# Editing a nanobody against 5-formyltetrahydrofolate cyclo-ligase

The target is 5-formyltetrahydrofolate cyclo-ligase from Micrococcaceae.

Target sequence: MTLPAAERKSALRRQIRAARAALTAQDRARASEGLAASVRRARALAGAGDTTLAFLPHASEPPVMAALEELHATGSRVLVPRVLPERRLEWVLWQPGEPLVRSPHVPLDEPSGPAASDLRPSLVLVPALGIGENGVRLGQGGGFYDTFLASLPASDSVLVAAVVYDDELALPDAPAEPWDAVLEWAVTPGGLWRRRPPQAAETRVAPGRCPRSTRWRLA

Starting nanobody, numbered sequentially along the chain: QVQLQESGGGLVQTGGSLRLSCKASGRTSSIRAMAWSRQAPGKQREFVASINFLIDVTYYSGSVKGRFTVSRDNAKETVYLQMNDLKPEDSAVYYCAARTDFGPGYSLDRYDYWGRGTQVTVSS

In silico complex, binder last:
């Protein structure tokens, strides 16, 4: 009855990629505006510090570039990844208008400056194809961000959010493997979302109120 | 412009089954998701189930999961709610809804198009 997690992930990735490919320019423009507002909210709630780890979006990813430009214009130090061998990432200061250079490792354009040596982010924006009801991140399948996130020290002062479309939030029965990252925040065109703790059952439901059907709530 | 029409409601005994239908008309190609909600007298409207047309994923409230199944036809003009093992607390007016913009699977907040509803009554 249940396919292996890897096969279920591949099927779900194909469906999400197809849905993203069908988005119109108007859909993407509305998403870009919404993401800028949602990232602004995330920046305001994140801990002290001006460093944000983010990513330069591919055409198939949520259009977060306007949000990054606003972070930069309002004083954040925005770092984006550059790919290294063995699925590792290093982090490079990004500035709007800076020329990009084709990576020798992946078919992506990357900033050419020196890698940052001391990462102390307060906000981390992570690309994803989706995020499960249980917080499991569905990535592209290359393992780059799962590896990076595993190396990131746990801290309540760092807001780590997946960047997805609203339709990709709270996926039911999301396939999980032991190395998959689990996140508590998501940024979508529709808002900033926080996942309730995994054991948080509703112990008080006012008479006449509908029980909540998902762990994810607007923050 | 999307118009929605529910059908299939009625009276059924506890443990019985009903199948609701919701037919969409108008600009149906713009629909991204359809949902079922319900409202009993004196209670707030609640999410029941939804189907996302973009990623082909279904969502259910905890109170109906395992008993209700949402599905659609291949033309994406009709959505069904198969309701099995019905209980008196399932008695409500059931509303079909559609959205044409981004939205999370469990929320009714982004749904702009609503049917007039169909009554389901489950007797003891």
């Amino acid at each position: 009855m249940t396919l292996p997690a890897a096969e279920r992930k591949s099927a779900l990735r194909r469906q999400i990629r197809a849905a993203r490919a069908a988005l119109t320019a108007q859909d993407r423009a509305r998403a870009s505006e919404g993401l800028a507002a949602s990232v602004r909210r995330a920046r305001a709630l994140a801990g002290a510090g001006d460093t944000t780890l983010a990513f330069l979006p591919h055409a198939s990813e949520p259009p977060v570039m306007a949000a990054l430009e606003e972070l930069h214009a309002t004083g954040s130090r925005v770092l984006v990844p550059r790919v290294l061998p063995e699925r590792r990432l290093e982090w490079v200061l990004w500035q709007p208008g800076e020329p990009l250079v084709r990576s020798p490792h992946v078919p992506l354009d990357e900033p050419s400056g020196p890698a940052a040596s001391d990462l102390r982010p307060s906000l981390v924006l992570v690309p994803a194809l989706g995020i499960g009801e249980n917080g499991v991140r569905l990535g592209q399948g290359g393992g780059f961000y799962d590896t990076f996130l595993a190396s990131l020290p746990a801290s309540d002062s760092v807001l780590v959010a997946a960047v997805v479309y609203d339709d990709e939030l709270a996926l039911p029965d999301a396939p999980a493997e032991p190395w998959d990252a689990v996140l508590e925040w998501a940024v979508t065109p529709g808002g900033l979302w926080r996942r309730r703790p995994p054991q948080a059952a509703e112990t008080r439901v006012a008479p006449g109120r509908c029980p909540r059907s998902t762990r994810w709530r607007l923050a | 412009q999307v118009q929605l029409q529910e059908s299939g409601g009625g009276l059924v005994q506890t443990g019985g089954s009903l199948r609701l239908s919701c037919k969409a008309s108008g600009r149906t190609s713009s629909i991204r998701a359809m949902a079922w909600s319900r409202q009993a007298p004196g209670k707030q409207r609640e999410f029941v189930a939804s189907i996302n047309f973009l990623i082909d994923v279904t969502y259910y409230s905890g109170s109906v999961k395992g008993r209700f199944t949402v599905s659609r036809d291949n033309a994406k003009e009709t959505v069904y709610l198969q309701m099995n093992d019905l209980k008196p607390e399932d008695s409500a007016v059931y509303y079909c809804a559609a959205r044409t913009d981004f939205g999370p699977g469990y929320s009714l907040d982004r749904y702009d198009y609503w049917g007039r509803g169909t009554q389901v009554t489950v007797s003891s």

Every structure and outcome below comes from computational prediction, and none has been measured.

## Round 1: G103S

The starting design is our first baseline. In its CDR3 loop, Gly103 forms a backbone-to-backbone hydrogen bond with the target's Asp167, and G103S gives it a small polar side chain.

Compared with the baseline, the predicted binding outcome is a loss. Ser103 makes a backbone hydrogen bond to Asp167, but the nanobody sits differently on the target. The original fit may depend on glycine's small size or flexibility. We keep Gly103.

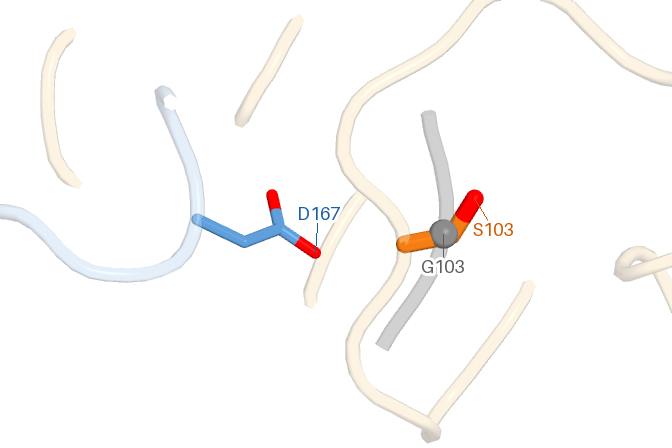
G103S beside the target's Asp167, with the old binder laid onto the new pose, the old residue in gray, the new side chain in orange and the target in blue. Only one of the repeated predictions is pictured each time, with dashes for its possible hydrogen bonds; some don't hold up in repeat predictions, and the text doesn't count them.

## Round 2: G103L

G103L replaces the same glycine, the backbone partner of the target's Asp167, with a larger, hydrophobic residue.

With this edit, the modelled interaction is severely undermined. No reliable pose emerges, so there are no new contacts to interpret. Leucine probably needs more room than the loop has here. The baseline stands.

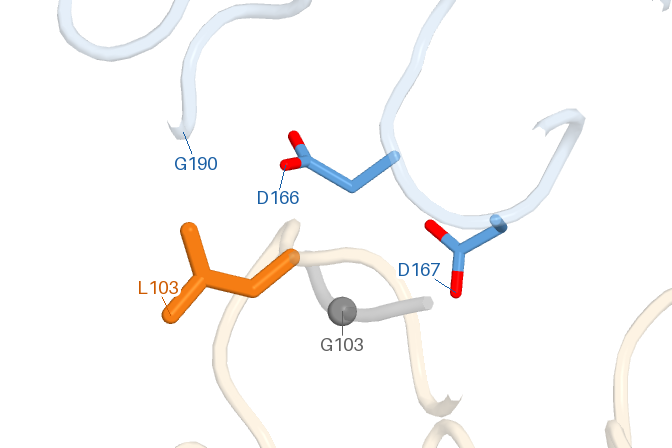
G103L laid onto the earlier pose, with the target's Asp166, Asp167 and Gly190.

## Round 3: G105P

Further along CDR3, Gly105 only grazes the target's Leu169. G105P exchanges the most flexible residue for the most constrained.

Predicted affinity for the target improves. Pro105 packs against Leu169, although the binder's Lys65 loses its salt bridge to the target's Asp173 and the binder's Tyr106 comes away from the target's Ala170. The proline ring likely outweighs these losses by covering a hydrophobic side chain and steadying the loop. G105P joins the baseline.

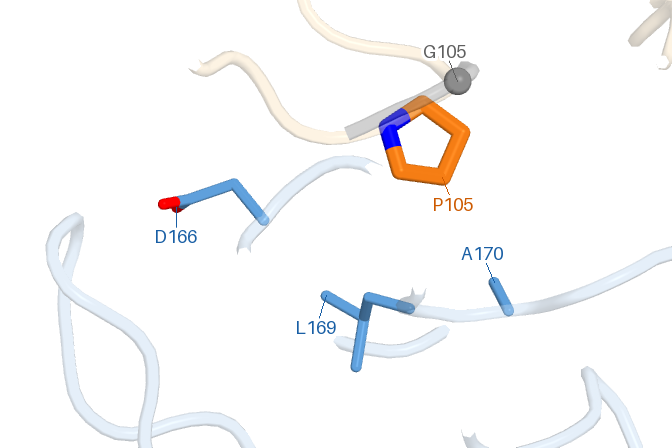
G105P with the target's Asp166, Leu169 and Ala170.

## Round 4: L54T

In CDR2, Leu54 lightly brushes the target's Gln15, Ala19 and Asp167. L54T makes it shorter and more polar, with a branch next to the backbone.

For binding, the edit is predicted to be very harmful. The variant cannot be placed on the target with confidence. Leucine's faint contacts do not explain so large an effect, though its shape or hydrophobicity may matter. Leu54 stays.

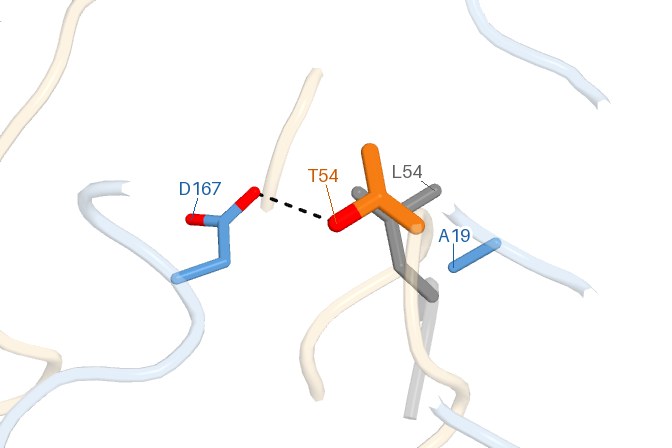
L54T with the target's Ala19 and Asp167.

## Round 5: L54V

L54V puts valine, shaped like threonine but nonpolar, where Leu54 skims the target's Gln15, Ala19 and Asp167.

Against the baseline, the computed result is a loss. Val54 rests on Ala19, while the binder's Arg32 moves its salt bridge from the target's Asp27 to Asp167 and leaves the vicinity of the target's Arg30. Valine costs less than threonine, which suggests that hydrophobicity helps, but that leucine's length or branching matters too. The edit is dropped.

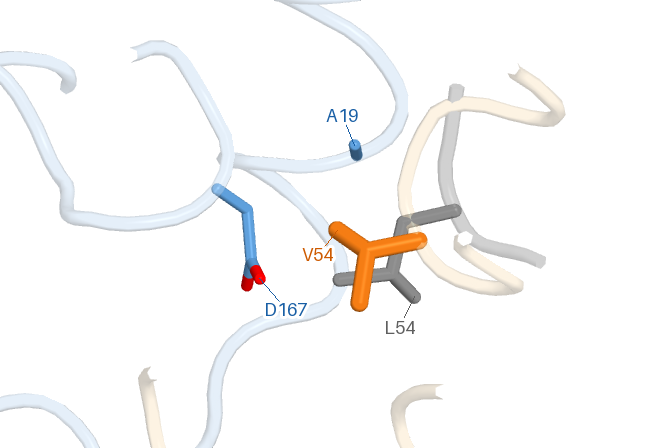
L54V with the target's Ala19 and Asp167.

## Round 6: N52R

Asn52, also in CDR2, hydrogen-bonds to the target's Asp167. N52R places a long, positively charged side chain near that acid.

The edit is predicted to undermine the interaction badly. Arg52 lies against Asp167 and hydrogen-bonds to the target backbone at Asp167, Leu169 and Ala170. The pose shifts, bringing the binder's Ile55, Tyr59 and Lys65 into contact with the target's Asp167, Glu133 and Asp173, respectively. Meanwhile, the binder's Arg32 and Arg99 lose their salt bridges to the target's Asp27 and Asp167. Making room for arginine apparently costs more than the new contacts repay. We keep Asn52.

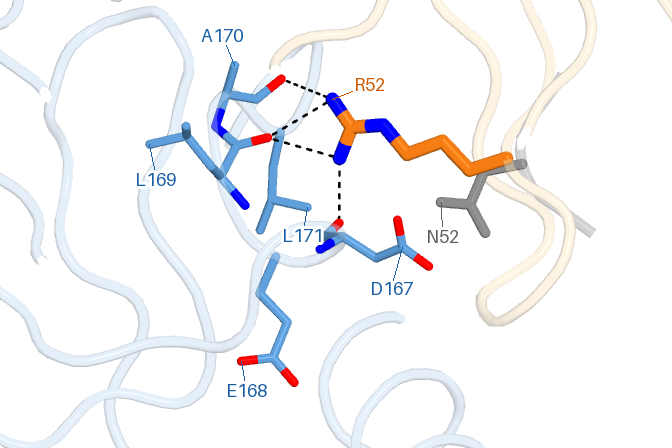
N52R with the target's stretch from Asp167 to Leu171.

## Round 7: L54R

L54R introduces length and positive charge at the binder's Leu54, which has only glancing contact with the target's Gln15, Ala19 and Asp167.

Expected affinity worsens sharply. Arg54 forms salt bridges with the target's Asp167 and Glu168, packs against Ala19 and Asp167, and hydrogen-bonds to the Ala19 backbone. Yet the pose shifts, and the binder's Arg32 and Arg99 again lose their salt bridges. As in round 6, attractive local contacts seem to come at the expense of the wider arrangement. The baseline is unchanged.

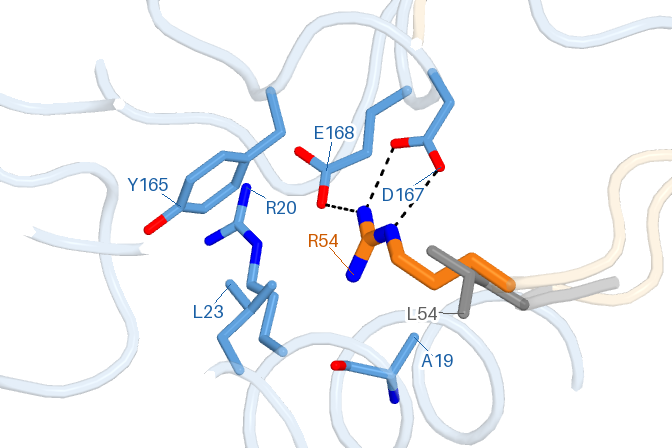
L54R among target residues including Ala19, Asp167 and Glu168.

## Round 8: D101S

Asp101 in CDR3 forms a salt bridge with the target's Arg30 but also lies near the target's negatively charged Asp27. D101S removes its charge.

For predicted binding, the edit is inconsequential. Ser101 has no lasting contact with the target. Losing an attraction and a repulsion together may leave the balance about even. With nothing clearly gained, Asp101 remains.

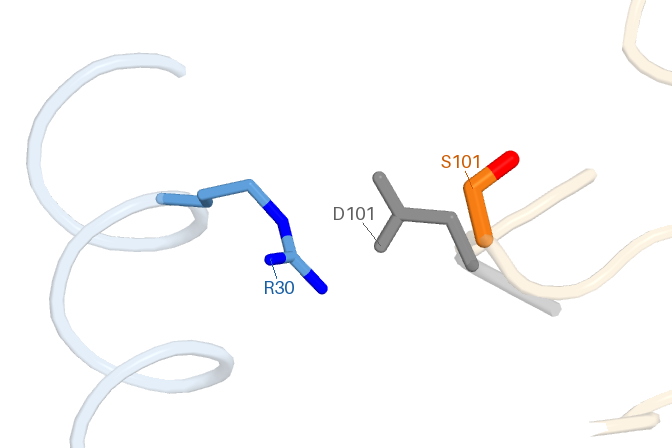
D101S with the target's Arg30.

## Round 9: P104S

Pro104 in CDR3 sits against the target's Trp193. P104S trades its rigid ring for a small polar side chain.

Relative to the baseline, the modelled outcome is a large loss. Ser104 still meets Trp193, but the binder's Phe102 no longer packs against the target's Asp166. Proline probably offers the tryptophan a better nonpolar surface and holds neighboring residues in place. We keep Pro104.

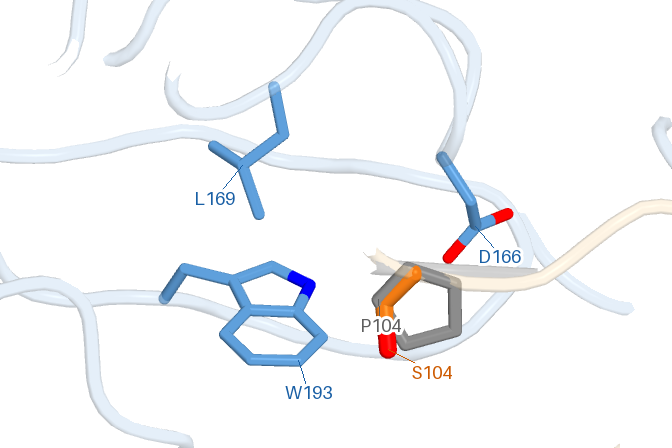
P104S with the target's Asp166, Leu169 and Trp193.

## Round 10: G103P

In the current baseline, the binder's Gly103 makes only light contact with the target's Asp166 and Asp167. G103P creates a run of three prolines in CDR3.

Because of this edit, the predicted interaction is greatly weakened. The nanobody takes a different pose, in which Pro103 finds no stable partner. Proline adds bulk, restricts backbone angles and lacks an amide hydrogen, any of which could spoil a fit that glycine allows. Gly103 stays.

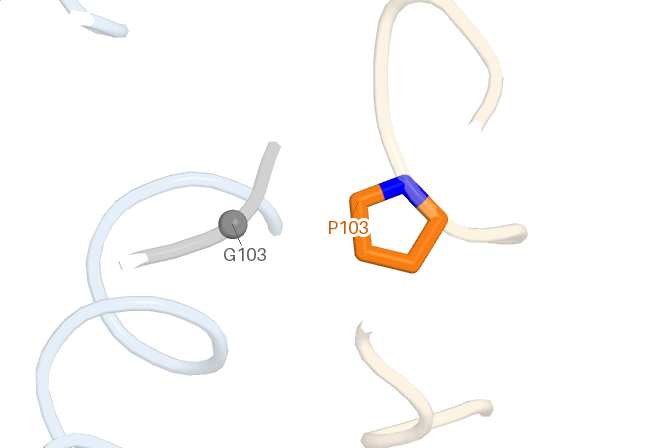
G103P, with the old binder laid onto the new pose and no target residue near enough to draw.

## Round 11: R32K

Arg32 in CDR1 forms a salt bridge with the target's Asp27, close to the like charge of the target's Arg30. R32K keeps the positive charge on a smaller end group.

Computed affinity is roughly maintained. Lys32 makes no consistent contact with the target, and the pose differs. The lost attraction may be offset by relief from repulsion, although the new pose makes that reading uncertain. The baseline retains Arg32.

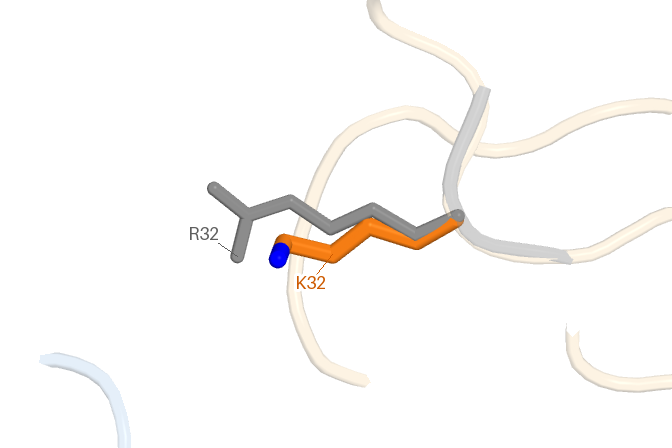
R32K, with the old binder laid onto the new pose and no target residue close enough to show.

## Round 12: F102E

Phe102 in CDR3 nestles among the target's Leu23, Asp27, Ala31, Tyr165 and Asp166. F102E replaces its aromatic ring with a negatively charged side chain.

For binding, this is predicted to be highly damaging. No dependable pose is found. Glutamate likely gives up hydrophobic packing while pushing its charge toward the target's aspartates. The edit is discarded.

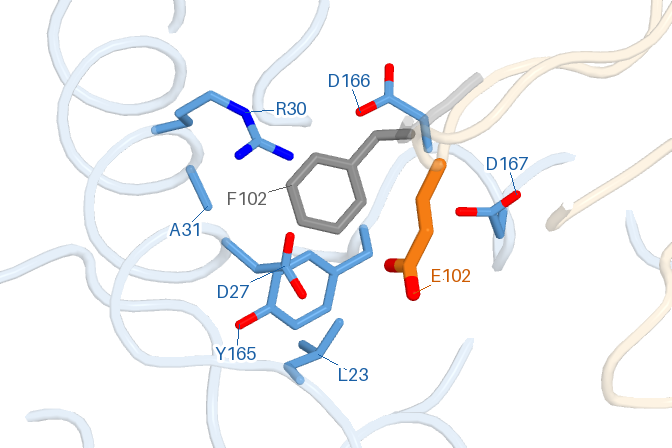
F102E laid onto the earlier pose, among target residues including Leu23, Asp27, Tyr165 and Asp166.

## Round 13: F102L

F102L puts a smaller, aliphatic side chain where the binder's Phe102 meets the target's Leu23, Asp27, Ala31, Tyr165 and Asp166.

With the baseline as the comparison, the predicted outcome is a gain. Leu102 confines its packing to Leu23 and Tyr165. Next door, the binder's Gly103 gains a backbone hydrogen bond to the target's Asp167, and the binder's Arg32 is no longer close to the target's Arg30. Leucine plausibly preserves the useful hydrophobic contact while letting the loop settle better. F102L joins G105P in the baseline.

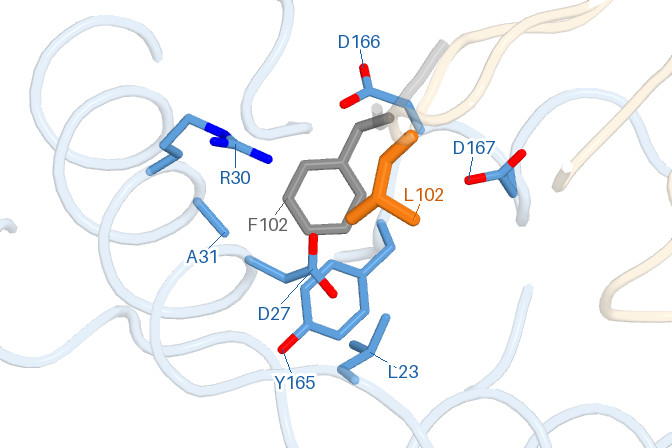
F102L among target residues including Leu23, Arg30, Tyr165 and Asp167.

## Round 14: V57F

Val57 in CDR2 rests on the target's Pro172. V57F keeps the position hydrophobic and makes it much larger.

The edit strongly undermines the modelled interaction. The variant has no trustworthy placement on the target, so the cause is uncertain, but the ring may be too big for the space that valine occupies. We keep Val57.

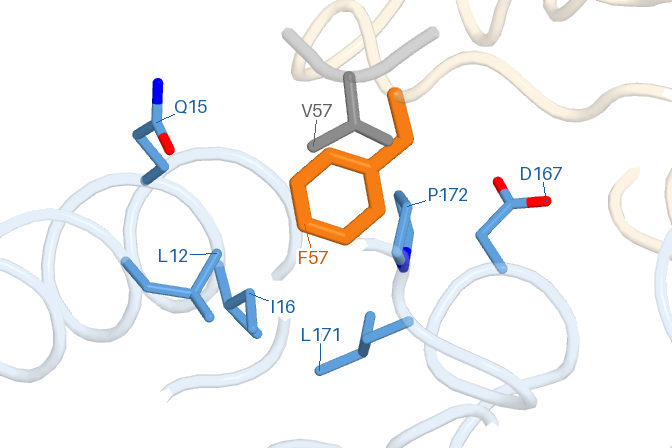
V57F among target residues including Ile16, Leu171 and Pro172.

## Round 15: G103P

G103P now comes beside Leu102. In this baseline, the backbone of the binder's Gly103 is hydrogen-bonded to the target's Asp167, including to its main chain.

Predicted affinity falls steeply. The pose changes, and Pro103 holds no steady contact with the target. A smaller neighbor does not appear to ease the need for glycine, and proline cannot donate a backbone hydrogen bond. The baseline holds.

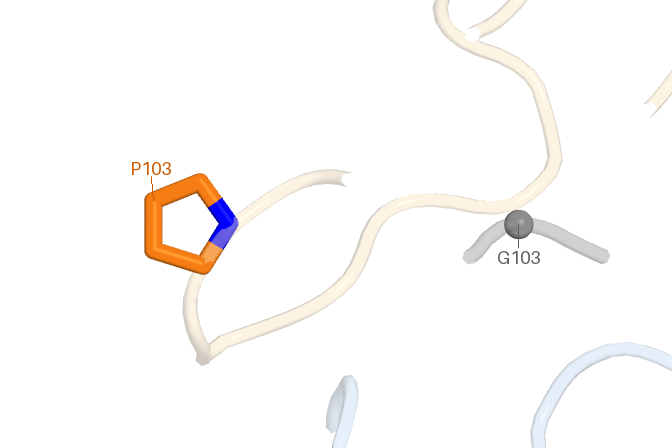
G103P, with the old binder laid onto the new pose and no target residue within drawing range.

## Round 16: G103K

G103K adds a long, positively charged side chain to the binder's Gly103, whose backbone bonds to the target's acidic Asp167.

For binding, the edit is expected to be very harmful. The nanobody adopts another pose, where Lys103 merely brushes the target's Ala19 and Asp167. Complementary charge seemingly cannot replace the close backbone approach that glycine permits. The edit is not carried forward.

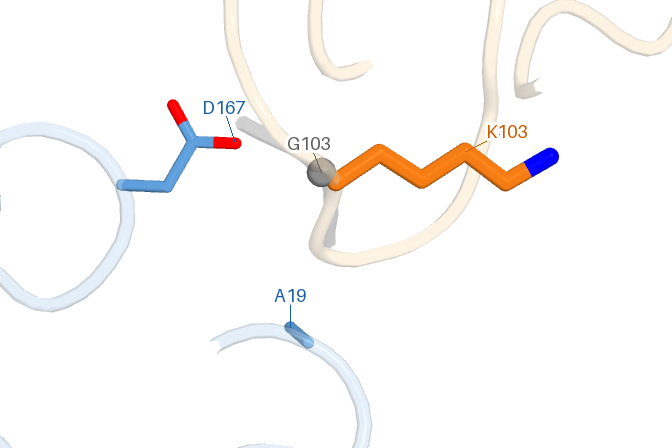
G103K, with the old binder laid onto the new pose, beside the target's Ala19 and Asp167.

## The resulting design

The best design carries G105P and F102L. It is predicted to bind far better than the starting nanobody, and its interface is modelled with confidence.

Final sequence: QVQLQESGGGLVQTGGSLRLSCKASGRTSSIRAMAWSRQAPGKQREFVASINFLIDVTYYSGSVKGRFTVSRDNAKETVYLQMNDLKPEDSAVYYCAARTDLGPPYSLDRYDYWGRGTQVTVSS

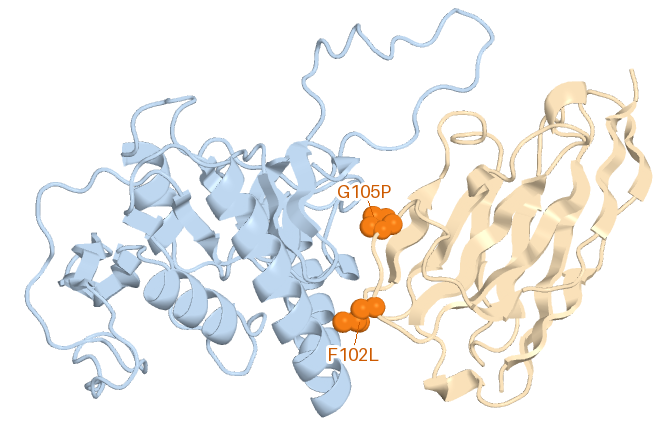
The final complex, with the target in pale blue, the binder in pale orange and the side chains from G105P and F102L as orange spheres.

## What this target wants from a binder

The predictions favor a CDR3 that lays compact, nonpolar side chains on the target while bringing its own backbone close. The binder's Leu102 covers the target's Leu23 and Tyr165, where it is preferred to phenylalanine and strongly preferred to glutamate. Pro104 meets the target's Asp166 and Trp193, and Pro105 meets the target's Leu169. Position 103 favors glycine, whose backbone bonds to the target's Asp167, over serine, leucine, proline and lysine.

Asp167 also receives a hydrogen bond from the binder's Asn52 and a salt bridge from its Arg99. In CDR2, the predictions favor keeping that small polar Asn52, leucine at position 54 despite its light contacts, and the modest bulk of Val57 against the target's Pro172. The binder's Ile55, Tyr59, Ser63 and Tyr106 also touch the target, but their preferences, like that of Arg99, are untested. The salt bridges made by the binder's Arg32 and Asp101 appear individually dispensable.

The changes to avoid, by these predictions, are a side chain at binder position 103, an acid at 102, small polar residues at 54 or 104, a bulky ring at 57, and arginine at 52 or 54, where new contacts come with a shifted pose and the loss of existing salt bridges.